# Side-chain swaps in a minibinder against a putative gamma-glutamylcyclotransferase

The target was a putative gamma-glutamylcyclotransferase from leotiomyceta, or possibly one domain of it.

Target sequence: MSHTAFFYGTLMAPPVLHRVIWGSQDPPTPAHASLLRIRPAILHAHQRHKVKHADYPAILPTSTPSSVRGTLVEGLTDGDIWRLDVFEGSEYARRSVSVNVLADEGKEEGNVEDEQVQAETYIWIAGADRLEAEEWDFSEFVREKMKRWVGDEGAQADEGFQGRRGTDGRYT

Starting binder: MTEEEKRKKNKEEILKLQKEIKEIIEKLKNGDKMQEILFNALMASPDPEEIIEALKEFKEYLEEILEEEEKQ

In silico complex, binder last:
Amino acid sequence: MSHTAFFYGTLMAPPVLHRVIWGSQDPPTPAHASLLRIRPAILHAHQRHKVKHADYPAILPTSTPSSVRGTLVEGLTDGDIWRLDVFEGSEYARRSVSVNVLADEGKEEGNVEDEQVQAETYIWIAGADRLEAEEWDFSEFVREKMKRWVGDEGAQADEGFQGRRGTDGRYT
Amino acid sequence: MTEEEKRKKNKEEILKLQKEIKEIIEKLKNGDKMQEILFNALMASPDPEEIIEALKEFKEYLEEILEEEEKQ
């Protein structure tokens, strides 16, 4: 079965998305890369927030005229969704939403909206008290924090714990 | 049990363990590094049962660290 999802945070960065759904920032084969279709999209009537003490954001529905720009990803498998659900954890719930694909003008602050698409997205359910009022900055994430998320620095975490997994421990 | 039912049960167990682990990490002095290890463990194996066993071991390890930190 094929799934369509809207991502608005760290998963907008393809290396992060790929690591979650494939286990590495690079595809296992070129064919796996070609199965996904990624397009810019916008979700209306939602507001994006920084999560306190975290590198990742959250969205909540809102009655204010607030919108969230993100990516629409088509071609996700049942296995990909299983891994995404595990990655997102219990702080988010997967919900159906309607998004509009953005026409590629690229650089305009106003988005030229096109096709409306039904997708699933991850809505925060862990309490608004854990969110900041501030918008989350994707460019800042990519520039300053993404390296830690794609595994370049993860192997440094705790060498003592590696010994409990044996010589080929997967915790790193 | 069907493969679909196993996969659903395994996901529920992983989410439960993940929540418990995150709660312990929130109490730790070096929580940021432990979040990275959790993320890597969740993504490192295609076999959900291997993930579950790894998370149980990691949770025990974190409980030991937390207990040691609380003695100080």

All structures and binding effects described here were computed, and none was measured.

## Step 1: E36Y

The E36Y variant was predicted to bind more tightly than the starting design and became the incumbent. In the binder's second helix, Glu36 had formed a salt bridge with target Arg148. Tyr36 instead packed against target Arg148 and Trp149 and hydrogen-bonded to Asp55. The pose shifted, parting binder Met43 from target Phe87, but the broad aromatic contact apparently outweighed the losses.

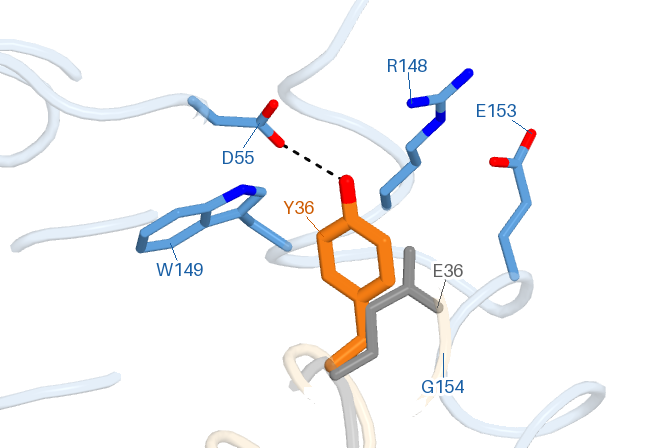
E36Y near target Asp55, Arg148 and Trp149, with the old side chain gray, the new one orange and target residues blue. Each close-up shows one of several predicted models, with close polar atoms joined by dashes; the description keeps to bonds found in a majority of the models.

## Step 2: F39Y

With F39Y, the modelled hold on the target loosened sharply. Phe39, also in the second helix, had nestled against target Arg19, Val20, Phe87 and Trp149, whereas the variant could not be placed reliably. This largely nonpolar site may lack room or a partner for the added hydroxyl.

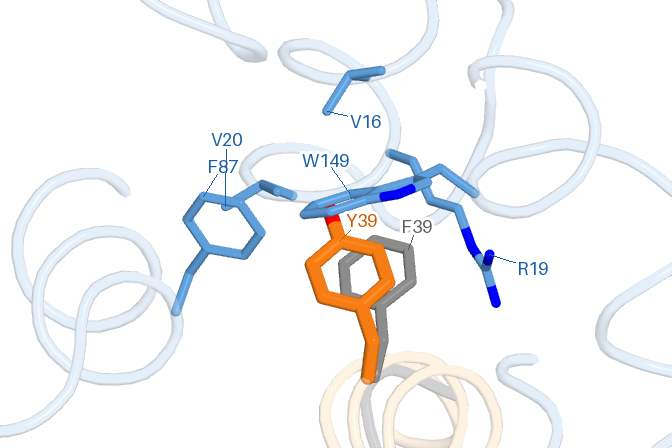
F39Y, laid onto the earlier pose, near target Arg19, Val20, Phe87 and Trp149.

## Step 3: E57L+F58M

Predicted affinity decreased with E57L+F58M. In the third helix, Glu57 had grazed target Phe161 and Arg165, while Leu57 grazed only Phe161. Met58 kept the packing of Phe58 against target Phe161. Losing either the charge or the aromatic ring could have been responsible.

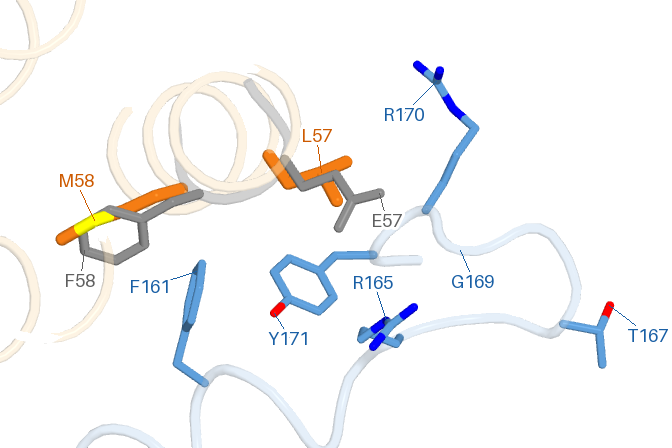
E57L+F58M near target Phe161 and Arg165.

## Step 4: S45W

S45W made the binder far less sticky in the model. Ser45, in the loop after the second helix, had lightly touched target Arg83. With tryptophan no dependable pose emerged, perhaps because the loop could not accommodate so large a ring.

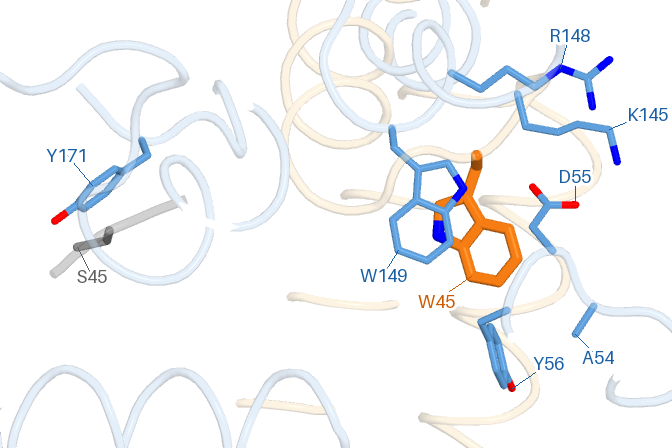
S45W, laid onto the earlier pose, near target Asp55, Tyr56, Arg148 and Trp149.

## Step 5: M43F

The M43F variant was expected to bind far less tightly than the incumbent. Met43, late in the second helix, had rested on target Val20, but the phenylalanine variant found no convincing placement. A rigid ring may not fit where a flexible chain did.

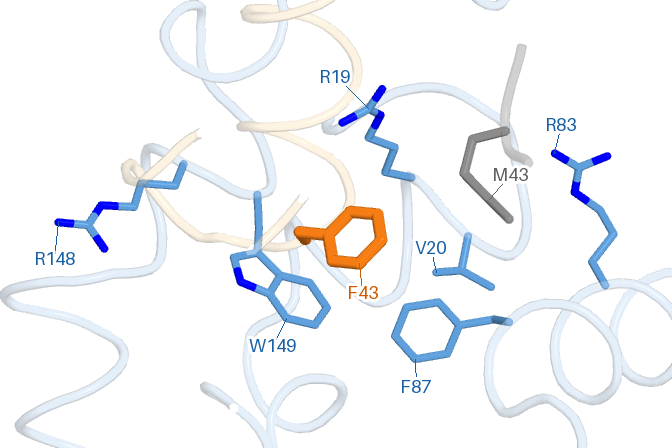
M43F, laid onto the earlier pose, near target Val20, Arg83 and Phe87.

## Step 6: M43V

With M43V, the predicted grip also weakened greatly, and the pose was again uncertain. Short, branched valine might not reach target Val20 as methionine had. Taken with the previous step, this suggested that the site needed length and flexibility as well as hydrophobicity.

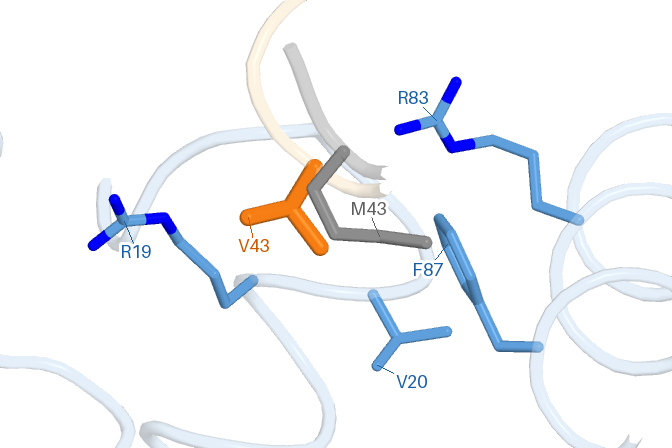
M43V near target Arg19, Val20, Arg83 and Phe87.

## Step 7: S45P+P46L

Computed affinity rose greatly with S45P+P46L, which joined E36Y in the incumbent. Both original loop residues had only brushed target Arg83. Pro45 now made a backbone hydrogen bond to it, and Leu46 lightly touched target Trp22, Gly23 and Arg83. Binder Met43 gained its own backbone bond to Arg83 and packed against target Val86 and Phe87. Moving the proline may have reshaped the loop and seated the helix better, although neither swap was tested alone.

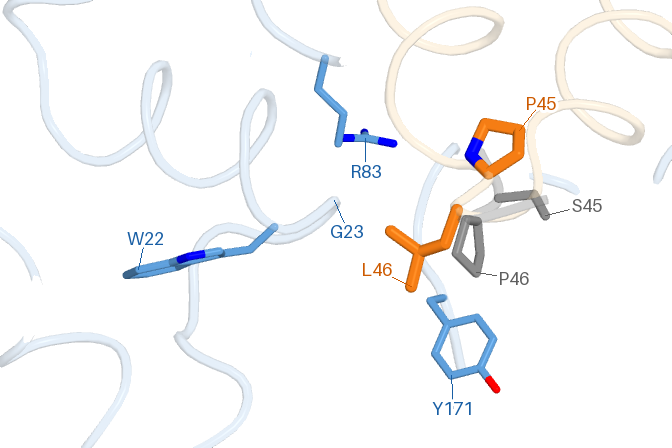
S45P+P46L near target Trp22, Gly23 and Arg83.

## Step 8: Y36E

The reversion Y36E left the binder much less sticky in the prediction. Tyr36 had lain against target Arg148 and Trp149, whereas Glu36 made no lasting contact. The pose shifted, separating binder Phe39 from target Arg19 and Val20, and binder Met43 from target Val86. The tyrosine thus seemed to steady the whole helix.

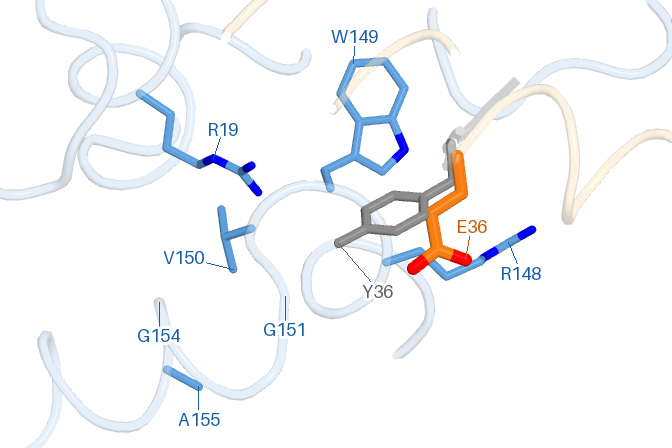
Y36E near target Arg19, Arg148 and Trp149.

## Step 9: Y36E+F39L

The Y36E+F39L variant was predicted to bind far more weakly than the incumbent. It removed both of the binder rings that had met target Trp149, and no trustworthy pose remained. Because Y36E alone had been so costly, the effect of Leu39 was unclear.

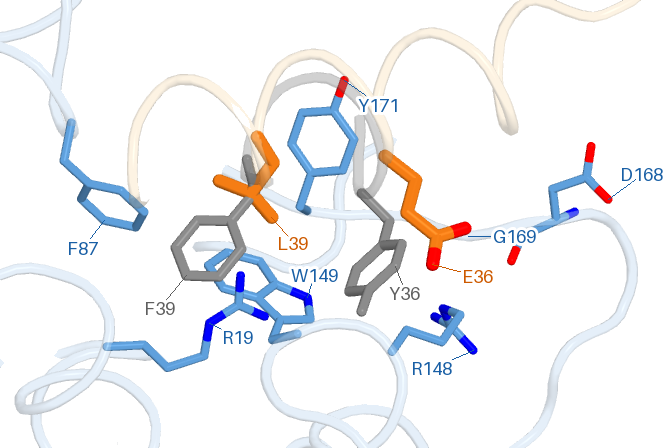
Y36E+F39L near target Arg19, Phe87, Arg148 and Trp149.

## Step 10: I37L

Given I37L, the computed hold slackened markedly. Ile37, in the second helix, had packed against target Phe161, but the leucine variant had no reliable placement. Since the residues are isomers, the position of the branch may have mattered more than size.

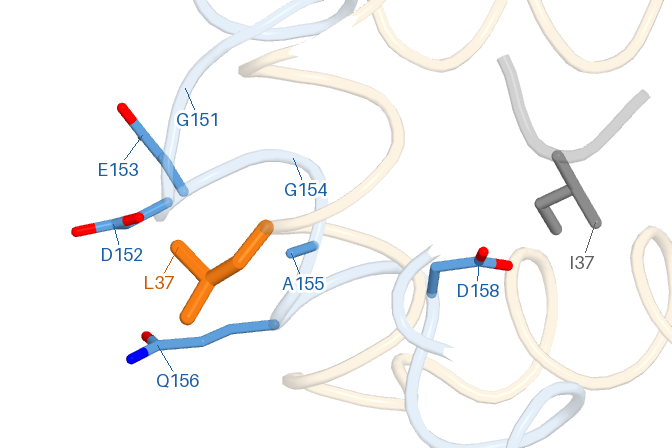
I37L, laid onto the earlier pose, near target Gly154, Ala155 and Asp158.

## Step 11: A54Q

Predicted affinity fell steeply with A54Q. Alanine and glutamine alike only skimmed target Phe161 from the third helix, yet the pose moved. Binder Met43, Pro45 and Ile51 lost their respective contacts with target Val86, Arg83 and Trp82. The longer, polar side chain may have disturbed how the helices sat.

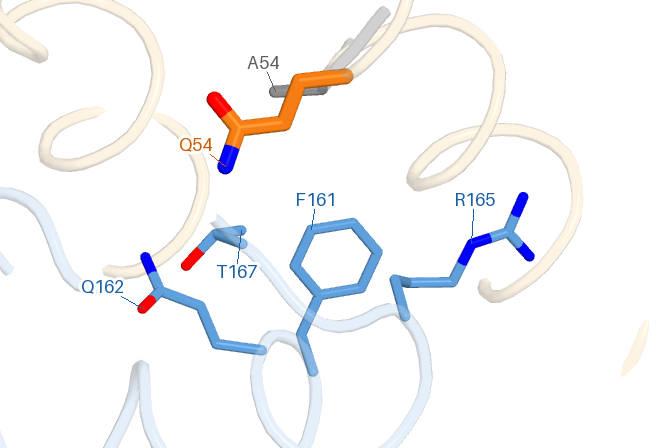
A54Q near target Phe161, Gln162 and Arg165.

## Step 12: E57Q

E57Q left the modelled stickiness about the same, and the incumbent was retained. Binder Glu57 had by now formed a salt bridge with target Arg165, while neutral Gln57 only brushed Arg165 and Phe161. The bridge therefore appeared to contribute little.

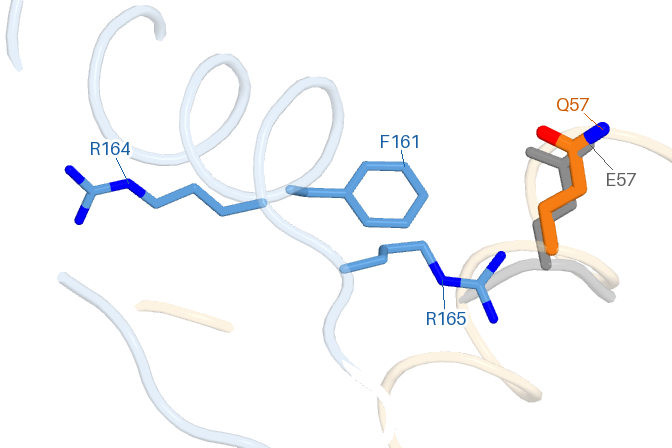
E57Q near target Phe161, Arg164 and Arg165.

## Step 13: L15S+L46Y

The L15S+L46Y variant was computed to bind much less tightly than the incumbent. Leu15, in the first helix, had packed on target Gly89, which the smaller serine hardly reached. In the loop, Tyr46 grazed target Arg83 and Arg165, leaving Trp22 and Gly23. Binder Phe39 lost target Arg19 and Val20, and binder Met43 exchanged Val86 for Arg19. A new backbone bond from binder Ala44 to target Arg83 evidently did not compensate, and either swap could have caused the loss.

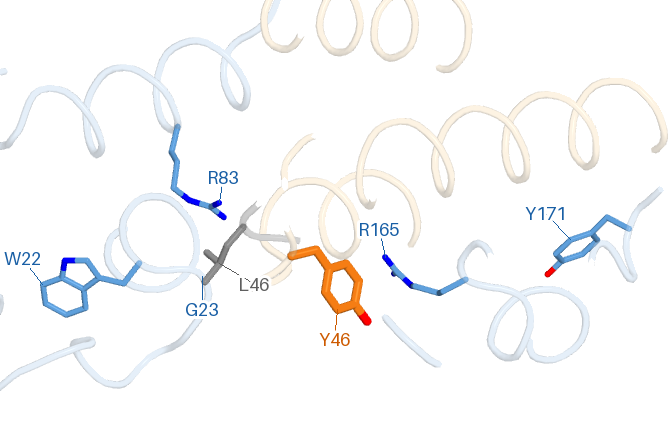
L46Y near target Trp22, Gly23, Arg83 and Arg165.

## Step 14: I37T+L42I

With I37T+L42I in the second helix, the expected hold loosened greatly. Thr37 still packed against target Phe161, and Ile42 brushed target Val86 and Phe87 where Leu42 had brushed Arg83 and Val86. Despite new packing at target Asp158 and Gly160, the binder lost the same contacts as with A54Q. A slight displacement of the helix was plausible, but could not be assigned to either swap.

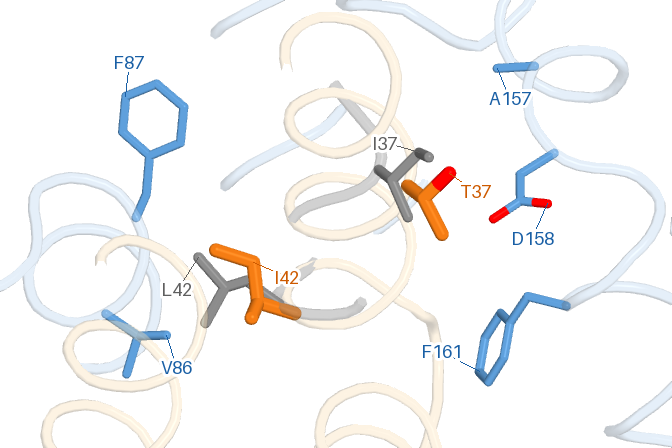
I37T+L42I near target Val86, Phe87 and Phe161.

## Step 15: E53V

Modelled affinity dropped sharply with E53V. Neither residue at this third-helix position touched the target consistently. Binder Asn40 gained a hydrogen bond to the backbone of target Gly154, while the Met43 and Pro45 contacts with target Val86 and Arg83 disappeared. Local contacts did not explain the result, though valine's low helix propensity may have contributed.

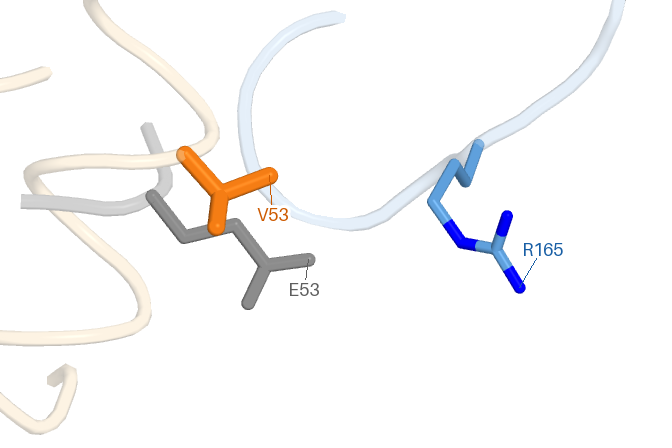
E53V near target Arg165.

## Step 16: L46V+E57K

L46V+E57K rendered the binder less sticky in the prediction. In the loop, Val46 kept only a light touch on target Arg83, losing Trp22 and Gly23. Lys57 replaced the salt bridge to target Arg165 with a glancing contact. Since neutral glutamine had been tolerated there, charge repulsion or the shorter loop side chain seemed likelier causes than the missing bridge.

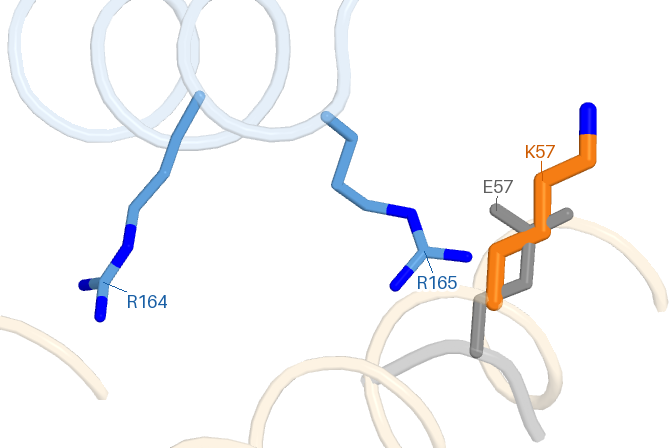
E57K near target Arg164 and Arg165.

## The final design

The best design carried E36Y+S45P+P46L. It was predicted to bind far more tightly than the starting binder, with a confidently modelled interface.

Final sequence: MTEEEKRKKNKEEILKLQKEIKEIIEKLKNGDKMQYILFNALMAPLDPEEIIEALKEFKEYLEEILEEEEKQ

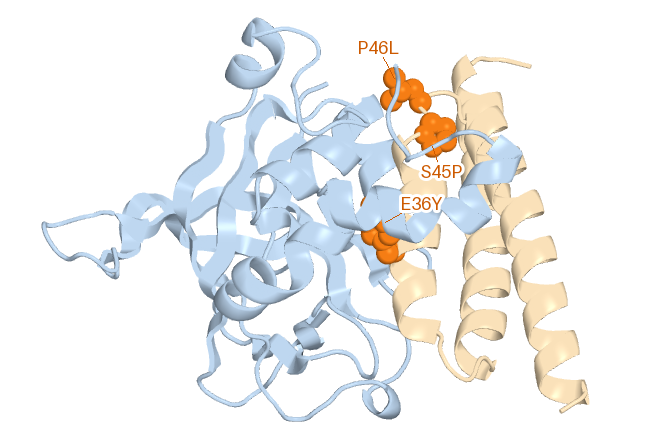
The final complex, with the target pale blue, the binder pale orange and the side chains that differ from the start as orange spheres.

## What the target wants from a binder

The predictions favored a closely fitted, mostly hydrophobic second helix: Tyr36 against target Arg148 and Trp149, Ile37 against Phe161, Phe39 among Arg19, Val20, Phe87 and Trp149, and flexible Met43 across Val20, Val86 and Phe87. They also favored the binder's Pro45 and Leu46 as a pair, with backbone hydrogen bonds from positions 43 and 45 to target Arg83.

Around this core, binder Arg7, Lys11, Ile14, Pro48 and Ile51 covered target Trp82, and binder Phe58 and Tyr61 met target Phe161, although none was tested individually. At the edge, binder position 57 accepted glutamate or glutamine.

The predictions disfavored glutamate at binder position 36, tryptophan at 45, and even the conservative swaps F39Y and I37L or the hydrophobic swaps M43F and M43V. They also favored keeping Glu53 and Ala54, where swaps disrupted the modelled interface despite little or no direct contact with the target.